Biochemist: The target is a DUF6455 domain-containing protein from Donghicola.

Target sequence: MSVSERYDHHAKLVANMADTLGVDLLERMQRGELDGEDLRQMVHKCTGCTSPCDCANWLDANAQGSEVAPSYCRNADTFEQMKG

Starting nanobody, numbered sequentially along the chain: QVQLVESGGGPVEAGGSLRLSCAASGRTSDIQALAWFRQAPGKEREFLSVLLLEFGLTSIADSVKGRFTMSRDPAKITVYLQMNGLKPEDTAVYYCAAILYTQSLVNIETSDDLDWGQGTQVTVSS

Modelled complex:
Amino acid sequence: MSVSERYDHHAKLVANMADTLGVDLLERMQRGELDGEDLRQMVHKCTGCTSPCDCANWLDANAQGSEVAPSYCRNADTFEQMKG
Amino acid sequence: QVQLVESGGGPVEAGGSLRLSCAASGRTSDIQALAWFRQAPGKEREFLSVLLLEFGLTSIADSVKGRFTMSRDPAKITVYLQMNGLKPEDTAVYYCAAILYTQSLVNIETSDDLDWGQGTQVTVSS
Repeated sequence: MSVSERYDHHAKLVANMADTLGVDLLERMQRGELDGEDLRQMVHKCTGCTSPCDCANWLDANAQGSEVAPSYCRNADTFEQMKG
Repeated sequence: QVQLVESGGGPVEAGGSLRLSCAASGRTSDIQALAWFRQAPGKEREFLSVLLLEFGLTSIADSVKGRFTMSRDPAKITVYLQMNGLKPEDTAVYYCAAILYTQSLVNIETSDDLDWGQGTQVTVSS
């Protein structure tokens, strides 16, 4: 898997996690509360995750939504602050 | 420079469905996001949806949420607007627009300074 393929994979995980937690990242960007660099940093953190398979399974199991990210999510604190 | 070509418009019966396509060409690496707008006769241009290409994120306007969905072709810079449950009031010219990396995503709903396609006509009859 190339560097860009790994980045794209984790970008999808970040996007899916946000959707599951009820955080509309793109709407926050349209309001100026989040920029593209903030998103790139979140994806970078996610690429350091040691549990990507568990994350994908958790997202499938929680497709209806969740109030909190799984404990191993490297972006959990960031998402919690966005929910606010 | 970026070129956008919309397609898939046409006449459709009320309650019907259409899928619009927007194919991007030219300097497509400059594109941050692709958006759909529409303009009905005598009305202001209305923002419908936006898709952020790098992340696959989408947002859709409340007025069409539940009926319209935006998606992309994973292999190319082409986005779609799936329109279900069409009503006569959906009759409009539908436009694709590009938001470049040099431009902000802030307040794109009211921006006049985007890169626009030529538009495709959707006419919904009762």

Structural biologist: All effects on binding are estimated from modeled structures, and neither has been tested by experiment.

Biochemist: What does E109T do in the nanobody's CDR3?

Structural biologist: E109 hydrogen-bonds to the target's Q30. With threonine, predicted affinity is about the same, so the starting design remains our reference. T109 only grazes Q30, and the binder's N107 loses its backbone hydrogen bond to that residue, suggesting that neither bond contributes much.

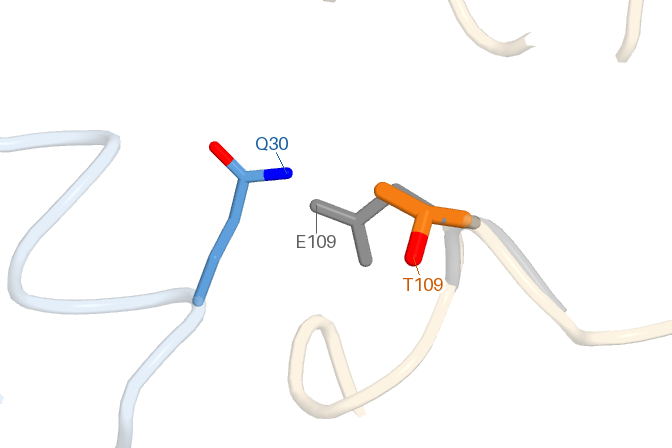
E109T beside target Q30, with the old side chain in gray, the new one in orange and the target residue in blue. Each close-up shows one of several predicted models, with close polar atoms joined by dashes; the description keeps to bonds found in a majority of the models.

Biochemist: And I108F, next door?

Structural biologist: I108 makes only glancing contact with target Q30. The design is predicted to bind about as well as the reference and is set aside. The ring does rest against Q30, but covering a flexible polar side chain probably earns little.

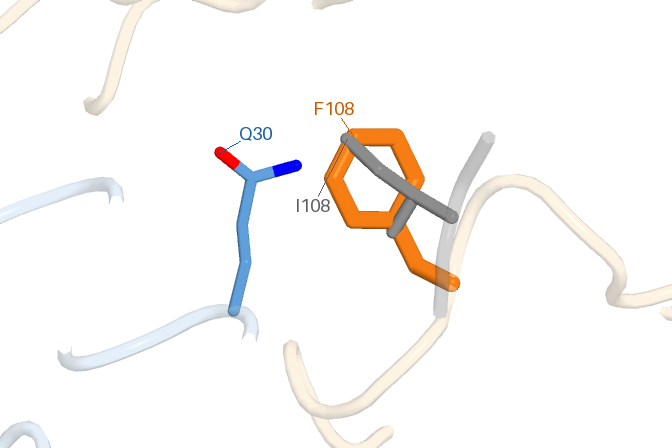
I108F, shown with target Q30.

Biochemist: What happens with V50F in CDR2?

Structural biologist: V50 lies against the target's L26. Phenylalanine is predicted to diminish binding, so valine stays. No reliable arrangement of the complex emerges, so the new contacts are unknown, though the ring may be too bulky for this spot.

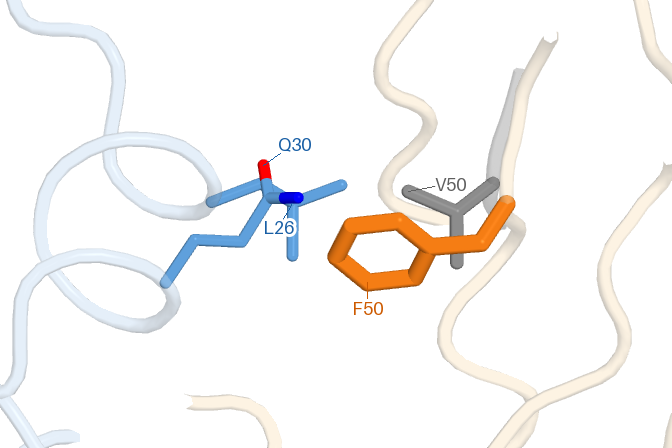
V50F, with target residues L26 and Q30.

Biochemist: How about removing a hydroxyl with Y101F?

Structural biologist: Y101, in CDR3, just brushes the target's R40. Predicted affinity is essentially unchanged, and the reference stands. F101 has no consistent contact with the target, so the hydroxyl and its marginal contact both seem dispensable.

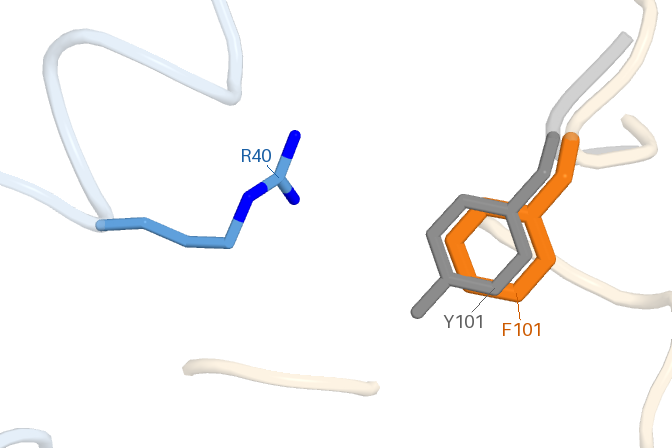
Y101F, shown with target R40.

Biochemist: What does L52F do?

Structural biologist: L52, in CDR2, nestles against the target's L26 and M29, two hydrophobic helix residues. This design is predicted to bind far more weakly, and leucine is retained. The binder can't be placed with confidence. I suspect that a rigid ring fits poorly where the branched leucine sits, even though both are nonpolar.

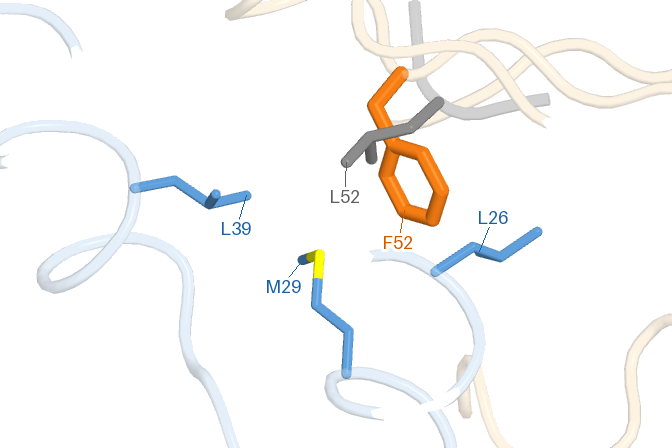
L52F, with target residues L26, M29 and L39.

Biochemist: And the same exchange further along, L57F?

Structural biologist: L57 covers a nonpolar patch formed by target A15, L25 and L26. Predicted affinity falls, so the substitution is dropped. The modeled complex is too uncertain to read contacts from, but the patch may match leucine's shape better than a larger, flat ring.

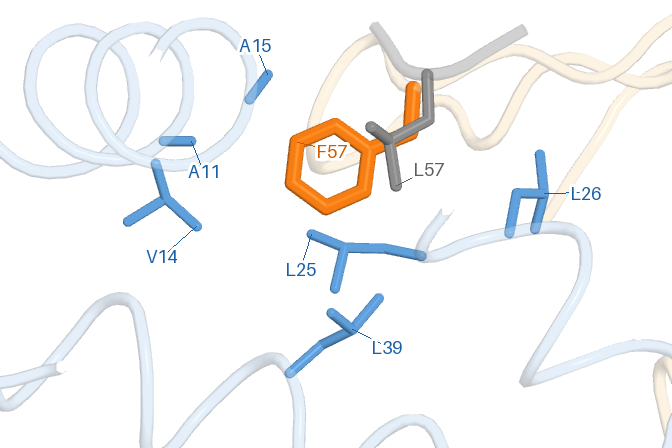
L57F, with target residues including A15, L25 and L26.

Biochemist: What if a side chain goes altogether, as in V50G?

Structural biologist: That removes the valine resting on target L26. Predicted affinity holds about level, and the reference keeps V50. Glycine hardly reaches L26, while the binder's I108 settles against target Q30 and may compensate. Taken with V50F, this suggests that the position tolerates losing bulk better than gaining it.

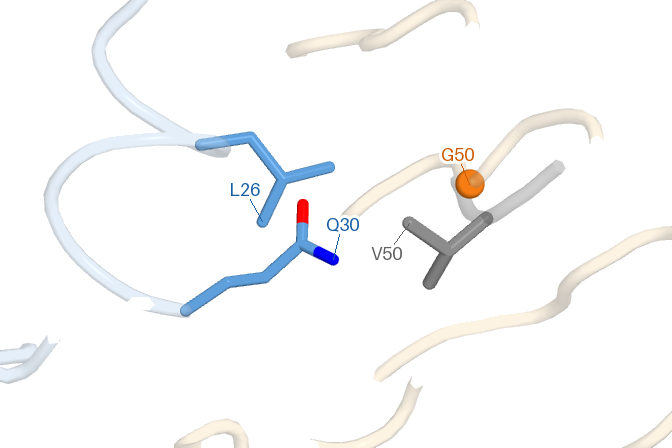
V50G, with target residues L26 and Q30.

Biochemist: How does S59V fare?

Structural biologist: S59 is another CDR2 residue in contact with target L26. Valine is predicted to diminish binding sharply, so serine stays. There is no dependable bound structure to explain why. The branched side chain might crowd its neighbors, or the hydroxyl might matter, even beside a hydrophobic target residue.

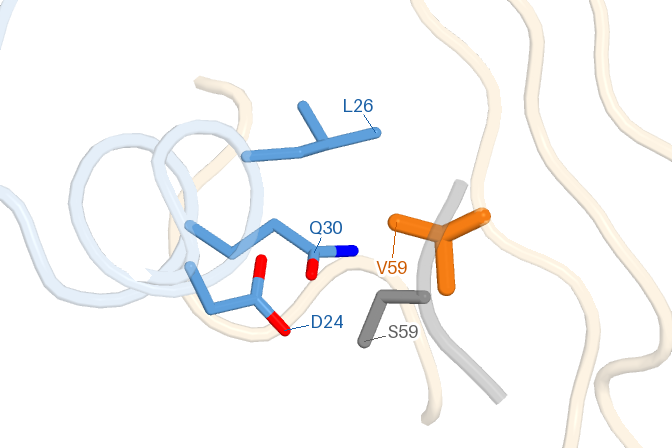
S59V, with target residues D24, L26 and Q30.

Biochemist: What about G56F?

Structural biologist: G56, in CDR2, makes no lasting contact with the target. With phenylalanine, the design is predicted to bind more tightly and becomes the reference. F56 lies across target D8, A11 and K12, neighbors on one face of a helix. The ring probably buries the alanine methyl and the carbon portions of the two charged side chains, adding interface without giving up an existing side-chain contact.

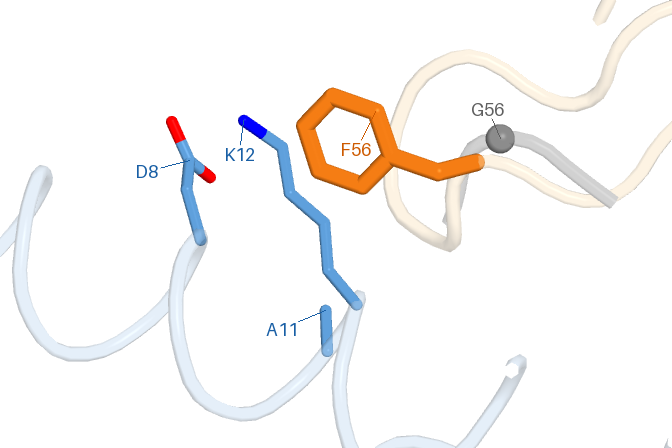
G56F, with target residues D8, A11 and K12.

Biochemist: With F56 in place, what does L105N do?

Structural biologist: L105 reaches from CDR3 to the target's M29. Predicted affinity is much lower with asparagine, and leucine is kept. No trustworthy placement of the binder emerges. Asparagine is roughly leucine's shape, so the likely problem is a polar amide offering little to methionine's nonpolar side chain.

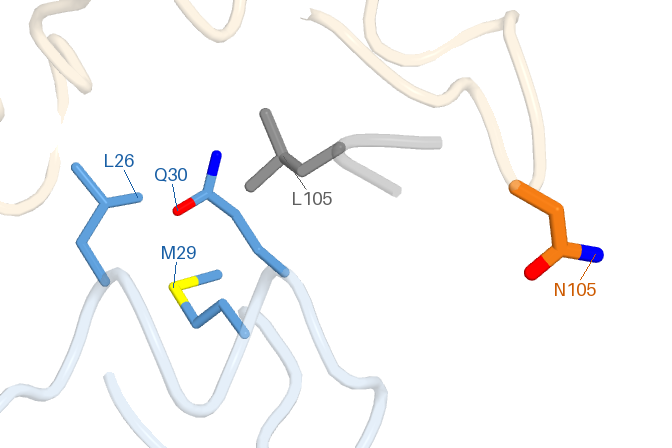
L105N laid onto the earlier design's pose, with target residues L26, M29 and Q30.

Biochemist: And trimming a carbon with I108V?

Structural biologist: I108 still only skims target Q30. The design is predicted to bind neither better nor worse, leaving the reference as it is. Valine skims Q30 too. Since phenylalanine is also tolerated, this position looks peripheral.

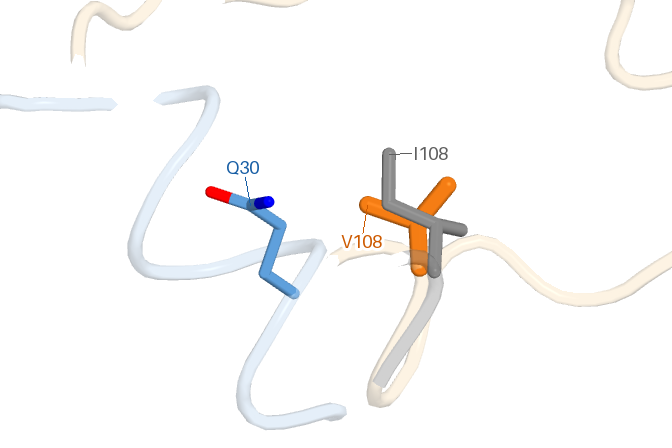
I108V, shown with target Q30.

Biochemist: What does shortening an acid do, in E54D?

Structural biologist: E54, in CDR2, rests against target Y7 and R40, with a hydrogen bond to the tyrosine and a salt bridge to the arginine. The aspartate design is predicted to bind worse and isn't carried forward. D54 loses those interactions and merely grazes target A11. The charge is the same, so the shorter side chain probably can't deliver it to its partners.

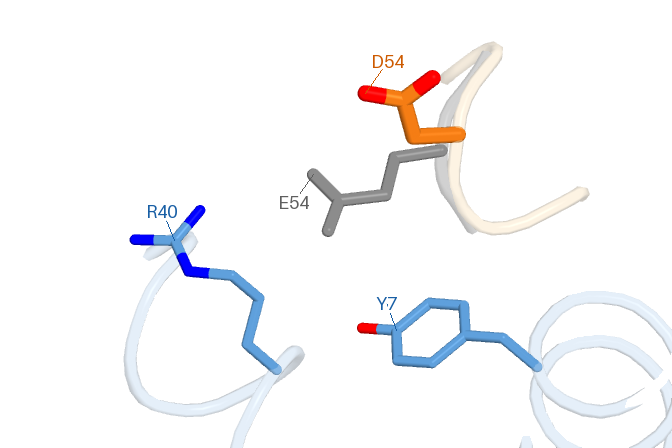
E54D, with target residues Y7 and R40.

Biochemist: How does L52Y compare with the reference?

Structural biologist: It replaces the leucine lying on target L26 and M29. Predicted affinity falls steeply, so L52 stays. Tyrosine touches both residues and also target L39, but the binder's E54 no longer packs against target Y7, nor its F56 against target A11. The ring may be levering the loop out of position, which would fit L52F as well. A contact gained locally can come with losses elsewhere.

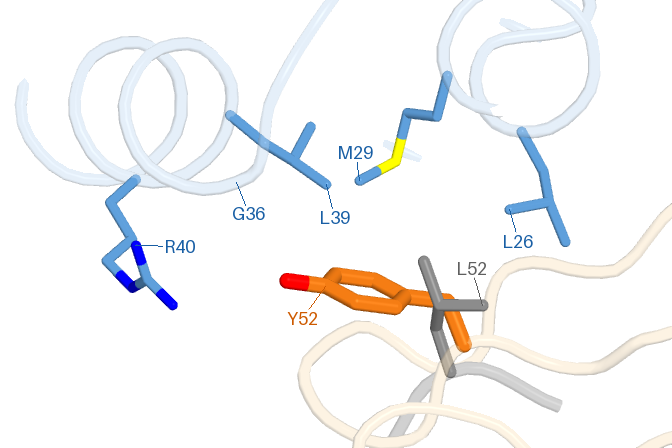
L52Y, with target residues including L26, M29 and L39.

Biochemist: What about L57W?

Structural biologist: Here the leucine contacts target A15, L25 and L26. With tryptophan, the design is predicted to bind far worse, and the reference is unchanged. Its binding geometry is unresolved, but the penalty is larger than for phenylalanine, as one would expect if space is limited.

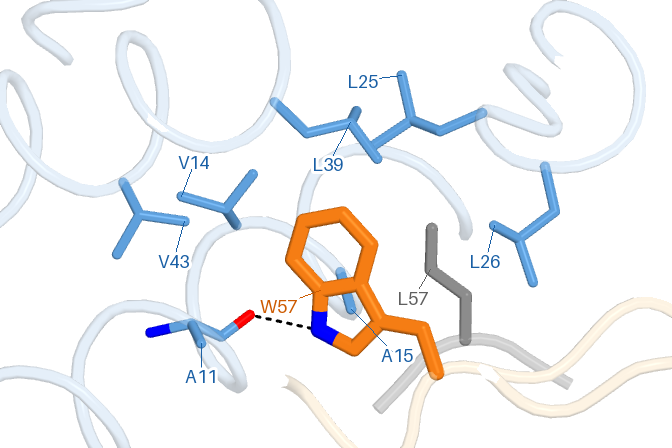
L57W, with target residues including A15, L25, L26 and L39.

Biochemist: And E54Q, which keeps the length but removes the charge?

Structural biologist: The glutamate's partners are again target Y7 and R40. Predicted affinity is lower, so E54 is retained. Q54 makes only faint contact with target Y7 and A11. Elsewhere, binder L57 meets target L39, binder S59 hydrogen-bonds to target D24, and binder I108 leans on target Q30, apparently without making up the loss. Alongside E54D, this implies that both charge and reach matter.

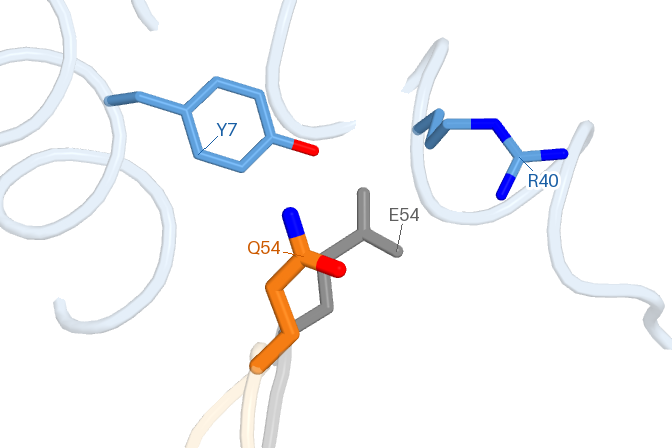
E54Q, with target residues Y7 and R40.

Biochemist: What happens with V106D?

Structural biologist: V106, in CDR3, lightly touches target M29, Q30 and G32. Aspartate is predicted to boost binding, and this design, carrying G56F/V106D, becomes the reference. D106 sits against Q30, and the backbone of binder L105 gains a hydrogen bond to that same glutamine. No salt bridge appears, so the benefit may come from a polar residue suiting this edge and letting the loop sit better.

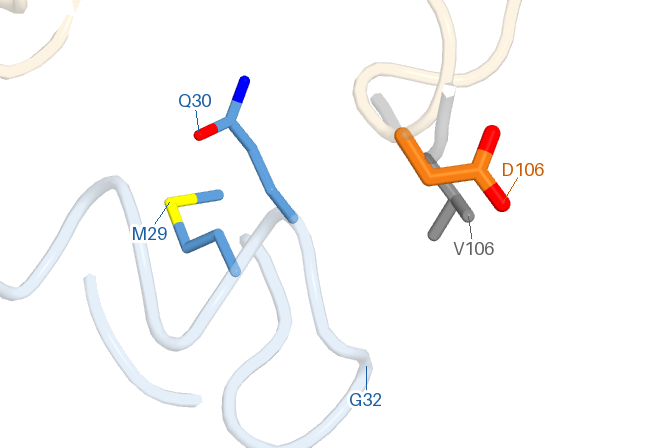
V106D, with target residues M29, Q30 and G32.

Biochemist: On that background, what does F55V do?

Structural biologist: F55, in CDR2, spreads over target G36, L39, R40 and V43 along a helix. The valine design is predicted to bind much more weakly and is discarded. It yields no convincing bound arrangement. Valine is hydrophobic too, but presumably too small to span the surface the ring covers.

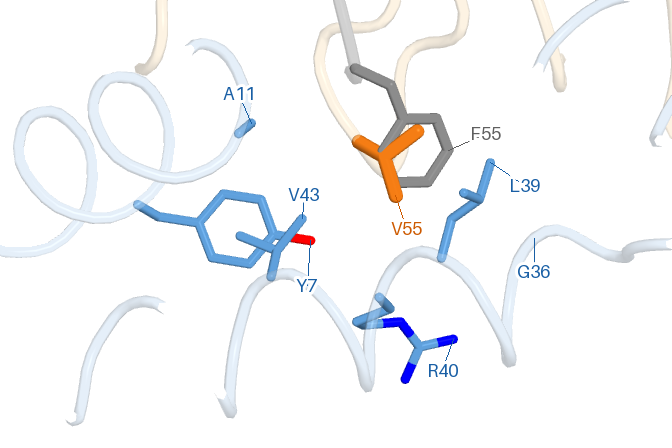
F55V, with target residues including G36, L39, R40 and V43.

Biochemist: And T102D?

Structural biologist: T102, in CDR3, has no stable contact with the target. Predicted affinity stays about where it is, as does the reference. D102 doesn't engage the target either, so the added charge probably has nothing to act on.

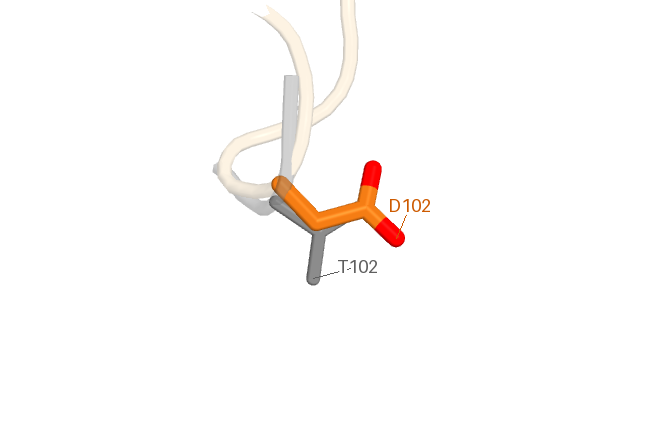
T102D, with no target residue close enough to be drawn.

Biochemist: Which design comes out best overall?

Structural biologist: G56F/V106D, which is predicted to bind far better than the starting nanobody, although confidence in its modeled interface is only moderate.

Its sequence: QVQLVESGGGPVEAGGSLRLSCAASGRTSDIQALAWFRQAPGKEREFLSVLLLEFFLTSIADSVKGRFTMSRDPAKITVYLQMNGLKPEDTAVYYCAAILYTQSLDNIETSDDLDWGQGTQVTVSS

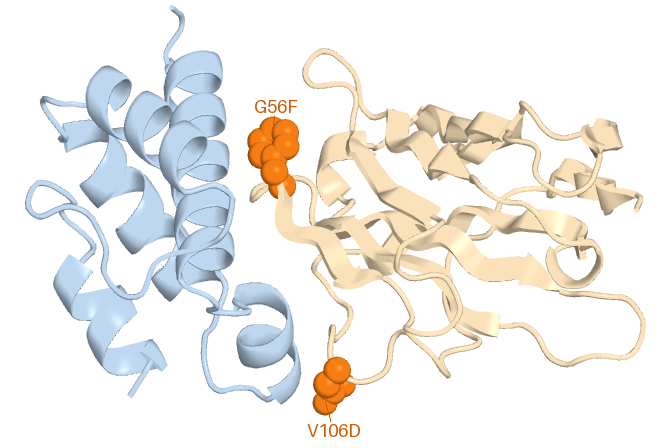
The whole final complex, with the target in pale blue, the binder in pale orange and the G56F/V106D side chains as orange spheres.

Biochemist: So what does this target want from a binder?

Structural biologist: The predictions favor a closely fitted, largely hydrophobic CDR2 against the target's helices. That means leucine at binder position 52 for target L26 and M29, and leucine at 57 for target A15, L25 and L26. Phenylalanine suits 55, over the target's G36 to V43 stretch, and 56, over target D8, A11 and K12. Glutamate at 54 supplies the length and charge to engage target Y7 and R40. In CDR3, they favor leucine at 105 against target M29, with its backbone bonded to target Q30, and aspartate at 106 beside that glutamine.

They argue against aromatic rings at binder positions 50, 52 and 57, valine at 55 or 59, asparagine at 105, and shortening or neutralizing E54. The substitutions tried at 101, 102, 108 and 109 make little predicted difference. Extra bulk appears useful where it covers unused target surface, and costly where a side chain already fits.